# Editing a minibinder against a Peptococcus RNA-binding protein

The target was an RNA-binding protein from Peptococcus, or possibly one domain of it.

Target sequence: MTVLTKKQIKGLRKMAQTTKGTVQVGKSGVTDGTLINLNEALLAHELVKVTVLKNSTDAIGDIAEALADASEAVLVQVIGRQIVLYKQNPDKPFIELADL

Starting binder sequence: DFEELKEYMLQLDEEEFTRGIRQVKRQFYRELREERERGGQSEQELDDDEDYFQFLMTQLRIMHKRALRLRRAQQ

The two are predicted to dock like this:
Amino acid sequence: MTVLTKKQIKGLRKMAQTTKGTVQVGKSGVTDGTLINLNEALLAHELVKVTVLKNSTDAIGDIAEALADASEAVLVQVIGRQIVLYKQNPDKPFIELADL
Amino acid sequence: DFEELKEYMLQLDEEEFTRGIRQVKRQFYRELREERERGGQSEQELDDDEDYFQFLMTQLRIMHKRALRLRRAQQ
Repeated sequence: MTVLTKKQIKGLRKMAQTTKGTVQVGKSGVTDGTLINLNEALLAHELVKVTVLKNSTDAIGDIAEALADASEAVLVQVIGRQIVLYKQNPDKPFIELADL
Repeated sequence: DFEELKEYMLQLDEEEFTRGIRQVKRQFYRELREERERGGQSEQELDDDEDYFQFLMTQLRIMHKRALRLRRAQQ
């Protein structure tokens, strides 16, 4: 899989500024339920913001890498307790990378 | 160039990968420092280059972790 370009990553990060967090990671960490919710959100929106709640004791970077690995998504950004992931919908892509 | 680096790095074991990443980072930051001192690029351009480099290194680590897991699962 070809890695995203500098321009594409910058564009996705710009879009993420207005993306609402719809997936949360709490005290239990990255669970099967978390991954189900994340994968559903990635299929629906392709660019997803995950919020790591303050009751989580895991390192944010470790959570981000685990989510990206398990969902086969691109880790676009980590800002504070928010993790931005991108995965193109294989059937009906929404985000046009060329427009970024 | 990143595709060639990726192909090479993904075949490494954990210790070799760690050493390789340290080497790549050392080279990149040396070049970044020299460019900043030279003044030929704006600070924004240098920041963008650093941000993208960090993104690439993170992706490489994730891909390597996955590659190791897949190799172990085949045993």

Every structure and binding verdict here came from prediction, and none was measured.

## Round 1: D51N

The binder was modified through D51N, and its predicted affinity held steady. D51, on the binder's third helix, only grazed target R13, and asparagine did the same. Removing the negative charge probably cost little because the aspartate was so loosely engaged. The starting design remained the current lead.

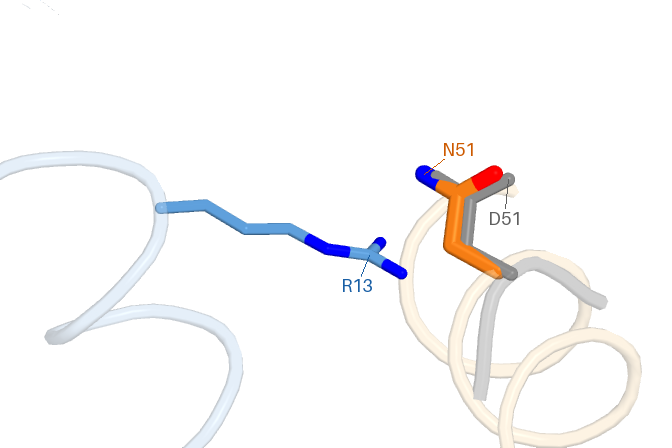
Binder edit D51N beside target R13, with the old side chain in gray, the new one in orange and target residues in blue. Throughout, dashed lines are the polar contacts of just the one model drawn; the text goes by what most predictions agree on, which may be fewer bonds.

## Round 2: F2W

The F2W variant was predicted to bind about as well as the current lead. Both aromatic rings lay against target V3 from the start of the binder's first helix, while binder F55 lost its own contact with that valine. The larger ring found no new partner, and the edit was not kept.

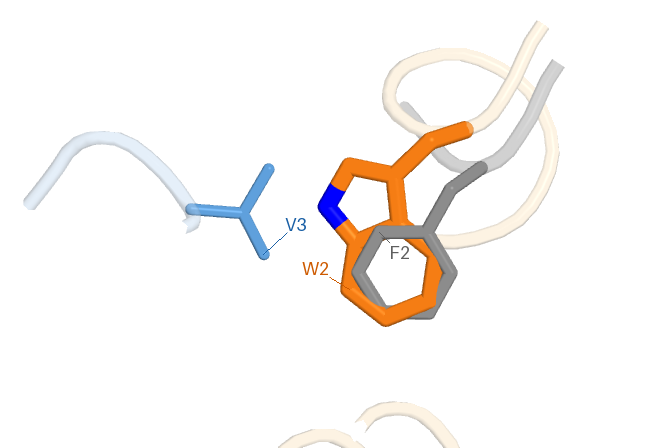
Binder edit F2W with target V3.

## Round 3: R61Y and R69S

With R61Y and R69S introduced, the computed verdict was weaker binding. These third-helix arginines had formed salt bridges to an acidic target helix, R61 with E65 and R69 with D69. Tyrosine still rested against E65 but offered no positive charge, and serine made no lasting contact. Lost charge pairing was a likely cause, though neither edit could be blamed individually. Both were dropped.

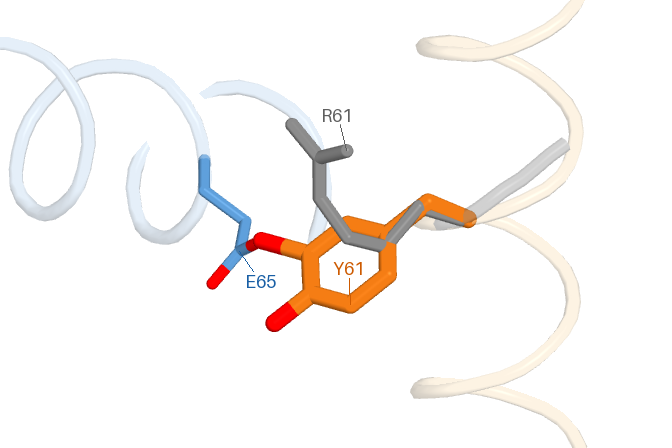
Binder edit R61Y with target E65.

## Round 4: R66Y

Introducing R66Y decreased the predicted affinity. Binder R66, also on the third helix, had held target D69 through a salt bridge and a hydrogen bond to its backbone. Tyrosine merely brushed that residue. A stiff, neutral ring seemed a poor substitute for a flexible, positive side chain, and the arginine stayed.

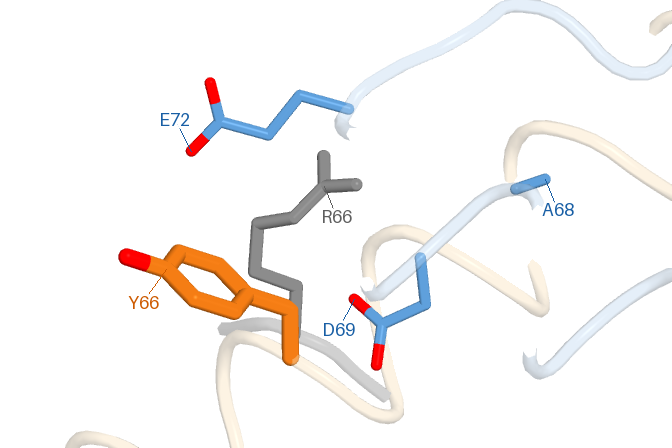
Binder edit R66Y with target A68, D69 and E72.

## Round 5: Q59N

The binder was altered through Q59N, and its predicted affinity rose. Glutamine, midway along the third helix, had hydrogen-bonded to the backbone of L75 in a target strand. Asparagine, which carries the same amide on a shorter stem, kept that bond and also nestled against L75.

Elsewhere, binder I62 gained contact with target A68, binder M63 with target M1, and binder R66 with target E72. Binder D48 no longer rested against target K10, nor binder F55 against target V3. The shorter side chain may have let the helix settle more snugly. This variant became the current lead.

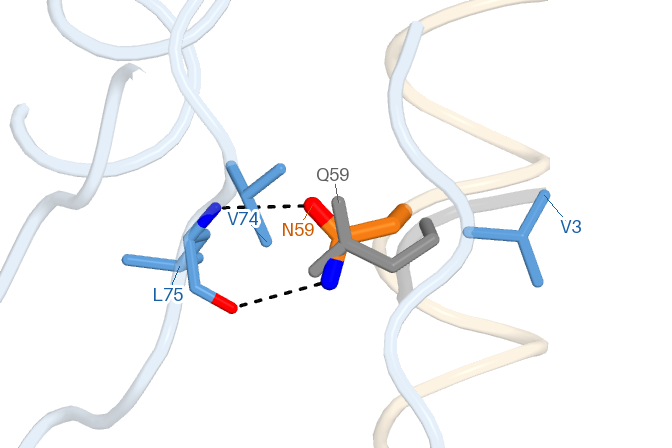
Binder edit Q59N with target V3, V74 and L75.

## Round 6: F55Y and R69N

The variant carrying F55Y and R69N was predicted to be a far worse binder than the current lead. Binder F55, on the third helix, had lain against the hydrophobic target residues I9 and V74. Tyrosine kept those contacts and added a hydrogen bond to the backbone of target L4. Binder N69, however, only skimmed target D69, where arginine had made a salt bridge.

Binder D48 regained its close contact with target K10, but binder N59 and I62 lost their packing against target L75 and A68, respectively. Either edit could have done the damage, and neither was kept.

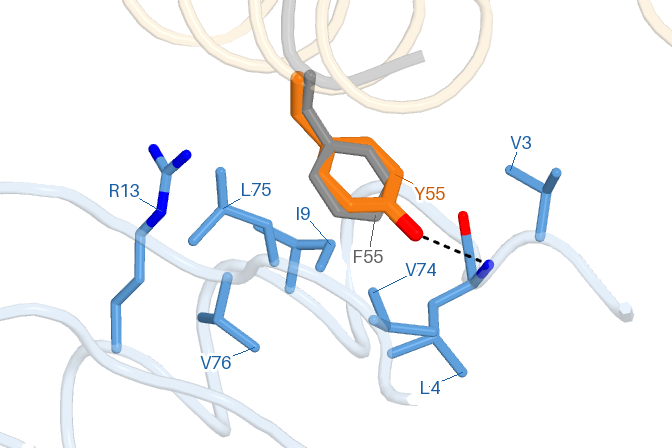
Binder edit F55Y with target V3, L4, I9, R13, V74, L75 and V76.

## Round 7: R66Y

When R66Y was introduced again, now alongside N59, the computed verdict was severe impairment. In the current lead, binder R66 formed salt bridges with both target D69 and E72. Tyrosine lay against E72 and hydrogen-bonded to it, but replaced neither charge pair. The penalty exceeded that of round 4, perhaps because the arginine now had more to lose. The edit was discarded.

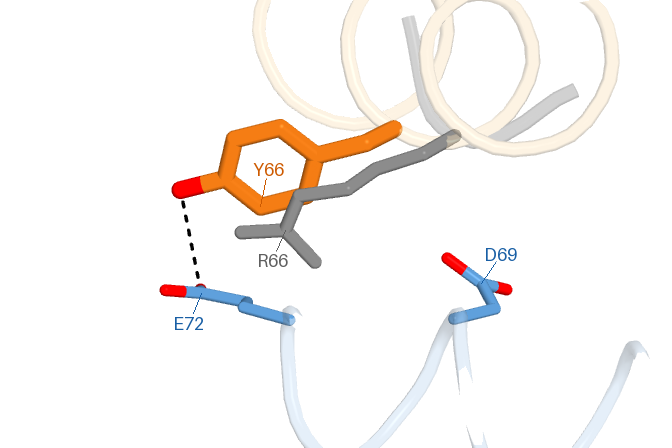
Binder edit R66Y with target D69 and E72.

## Round 8: N59R

Introducing N59R sharply decreased the predicted affinity. Binder N59 had fitted against target L75 and bonded to its backbone. The arginine variant could not be placed on the target reliably, so its contacts were unknown. A long, charged side chain plausibly did not fit where shortening glutamine had helped. N59 stayed.

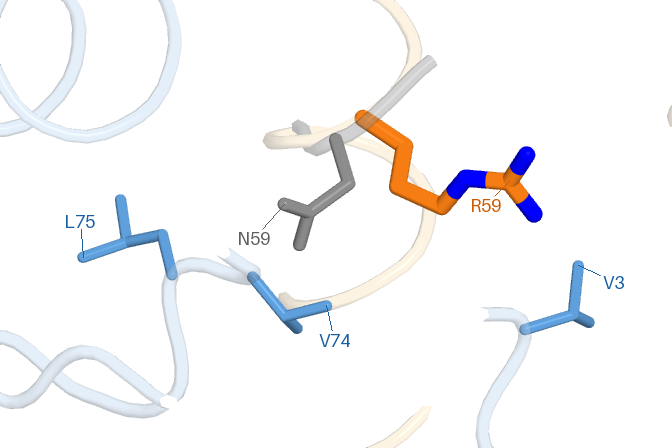
Binder edit N59R with target V3, V74 and L75.

## Round 9: R66A and R69H

The binder was changed through R66A and R69H, and its predicted affinity fell steeply. Binder A66 gave up the salt bridges to target D69 and E72, leaving only a faint touch on D69. Binder H69, shorter than arginine and usually uncharged, kept no stable contact. Together the edits stripped positive charge from opposite an acidic patch, which probably explained the loss. Neither was carried forward.

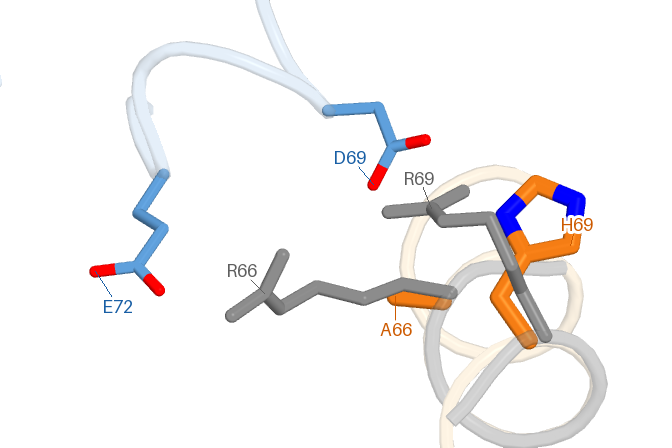
Binder edits R66A and R69H with target D69 and E72.

## Round 10: F55L

The F55L variant was predicted to be a better binder than the current lead. Phenylalanine had contacted target I9 and V74, whereas leucine kept I9 and met L75 and V76 instead. Nearby, binder D51 formed a salt bridge with target R13, and binder Y52 gained packing against target I9 and a hydrogen bond to the backbone of target K6.

In exchange, binder I62 lost contact with target L75, and binder R66 lost its salt bridge to target D69. A smaller, branched hydrophobic side chain apparently suited this patch better than a flat ring. The variant became the current lead.

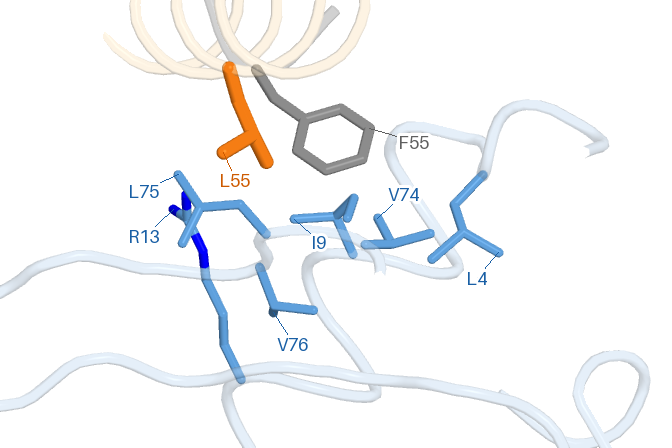
Binder edit F55L with target L4, I9, R13, V74, L75 and V76.

## Round 11: L55E and R61E

With L55E and R61E introduced, the computed verdict was much weaker binding. Binder L55 had sat among target I9, L75 and V76, while binder R61 by then only grazed target E65. No trustworthy arrangement of the new complex emerged. Burying a carboxylate among hydrophobic residues is costly, and an acid at position 61 could have repelled E65, but these possibilities were not separated. Both edits were dropped.

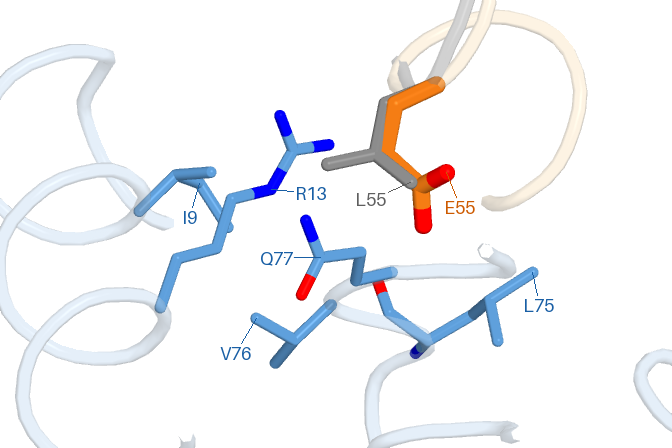
Binder edit L55E, with the variant laid onto the earlier design's pose, beside target I9, R13, L75, V76 and Q77.

## Round 12: E34R

Introducing E34R left the predicted affinity essentially unchanged. Position 34 lay on the binder's second helix, and neither side chain made lasting contact with the target. Even a charge reversal seemed to matter little away from the interface. The current lead was retained.

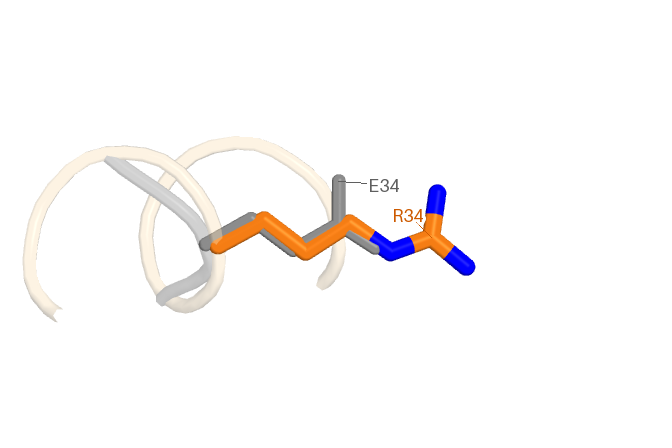
Binder edit E34R, with no target residue near enough to be drawn.

## Round 13: L55Y

The binder was modified through L55Y, and its predicted affinity dropped sharply. Tyrosine traded leucine's contacts with target L75 and V76 for V3 and V74, kept I9, and again hydrogen-bonded to the backbone of target L4. Binder I62 recovered its contact with target L75, and binder R66 its salt bridge to target D69. On the first helix, however, binder E3 lost its packing and backbone hydrogen bond with target V3, and binder K6 lost its bond to the backbone of target M1.

This time tyrosine was the only edit. Since phenylalanine had been tolerated, the hydroxyl on an already bulky ring may have forced a poorer fit, despite its hydrogen bond. L55 stayed.

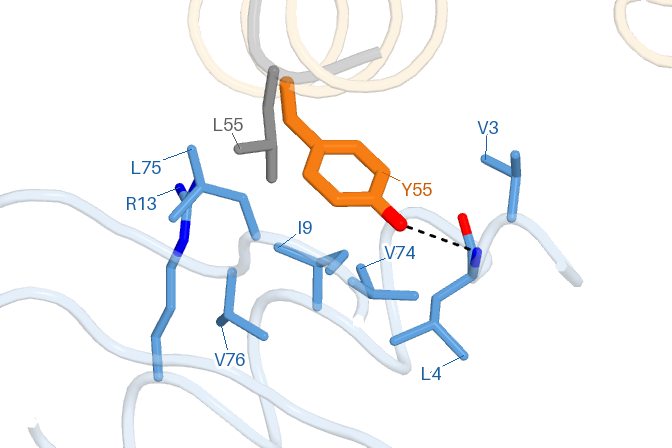
Binder edit L55Y with target V3, L4, I9, R13, V74, L75 and V76.

## Round 14: F2A and K6F

The variant with F2A and K6F was predicted to bind better than the current lead. Both edits lay on the binder's first helix, facing the target's N-terminal loop. Alanine only brushed target V3, which F2 had rested against. Binder K6 had contacted V3 and hydrogen-bonded to the backbone of target M1, whereas F6 lay against both residues without that bond. Binder Y52 also lost its hydrogen bond to the backbone of target K6.

Covering methionine and valine with a nonpolar ring was a plausible benefit, although this round alone could not apportion the credit. Both edits entered the current lead.

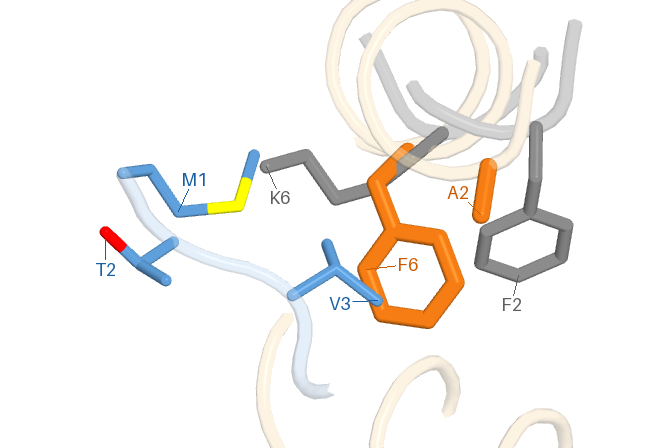
Binder edits K6F and F2A with target M1, T2 and V3.

## Round 15: A2F

When A2F was introduced, the computed verdict was no real change. The restored phenylalanine, like alanine, made only glancing contact with target V3. Because undoing F2A preserved the previous gain, that gain most likely came from K6F. The current lead kept A2.

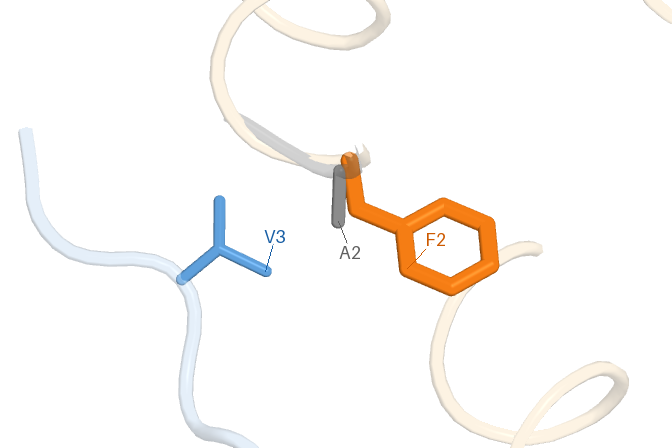
Binder edit A2F with target V3.

## Round 16: A2Y and D49E

Introducing A2Y and D49E left the predicted affinity about where it was. Binder Y2 scarcely reached target V3, just as A2 had. On the third helix, E49 preserved aspartate's salt bridge to target K6 and added packing against it, while binder Y52 regained its bond to that lysine's backbone. These extra contacts brought no evident benefit, and neither edit was kept.

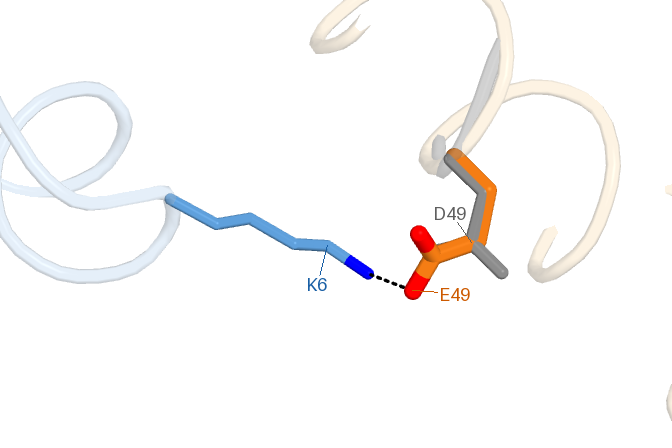
Binder edit D49E with target K6.

## Round 17: R66K and R69A

The binder was altered through R66K and R69A, and its predicted affinity fell. Binder R66 had lain against target E72 and formed a salt bridge with it. Lysine did both with E72 and D69, and also bonded to the D69 backbone. Binder A69, meanwhile, lost arginine's salt bridge to target D69 and made no stable contact. Lysine's richer contacts did not explain the decline, so the loss of binder R69 was a reasonable but unproven suspect. Both edits were dropped.

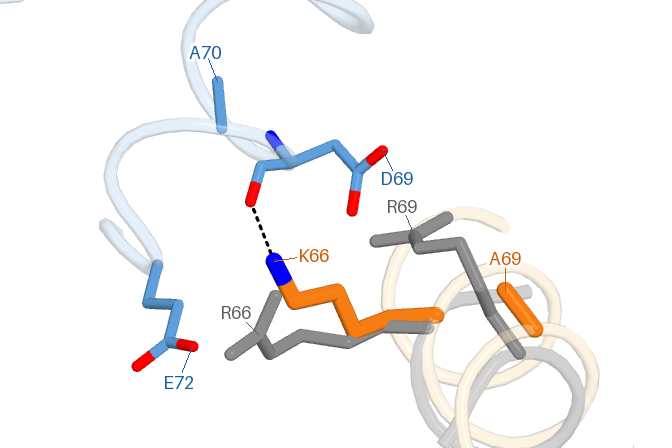
Binder edits R66K and R69A with target D69, A70 and E72.

## The final design

The best design was the one from round 14, carrying F2A, K6F, F55L and Q59N. It was predicted to bind far better than the starting design, with a confidently modelled interface.

Final binder sequence: DAEELFEYMLQLDEEEFTRGIRQVKRQFYRELREERERGGQSEQELDDDEDYFQLLMTNLRIMHKRALRLRRAQQ

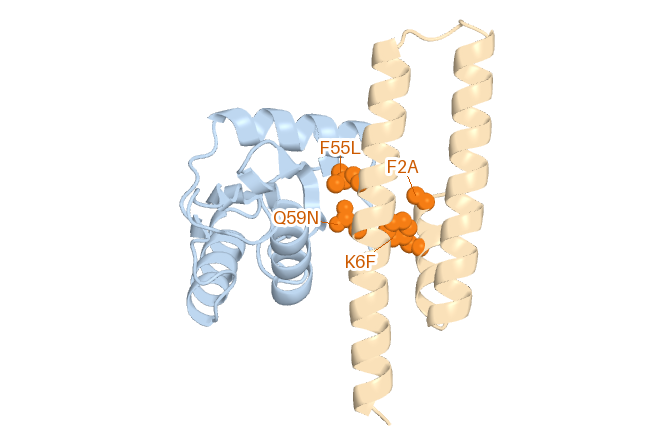
The whole final complex, with the target in pale blue, the binder in pale orange and side chains that differ from the start as orange spheres.

## What this target wants from a binder

The predictions favored compact side chains at the centre of the binder's third helix. Position 55 did best with leucine against target I9, L75 and V76, and position 59 with asparagine bonded to the L75 backbone. Tyrosine at 55 and arginine at 59 were strongly disfavored, as was glutamate at 55 when paired with glutamate at 61. Binder Y52 lay along target L4, T5, K6 and I9, and binder I62 against target E65, A68 and D69, though neither was edited.

Complementary charges flanked that centre. Binder D48, D49 and D51 paired with target K10, K6 and R13, respectively, although neutralizing D51 had made little difference before its salt bridge formed. Binder R61, R66 and R69 paired with target E65, E72 and D69. The predictions favored keeping these arginines, since every variant that replaced any of them fared worse, though only R66 was tested alone.

On the first helix, the predictions favored phenylalanine over lysine at position 6, covering target M1 and V3 with support from binder E3, E7 and L10. Position 2 accepted small and aromatic residues alike, and position 34 tolerated either charge. Throughout, a snug hydrophobic fit and matched charges were better guides to predicted binding than an added hydrogen bond.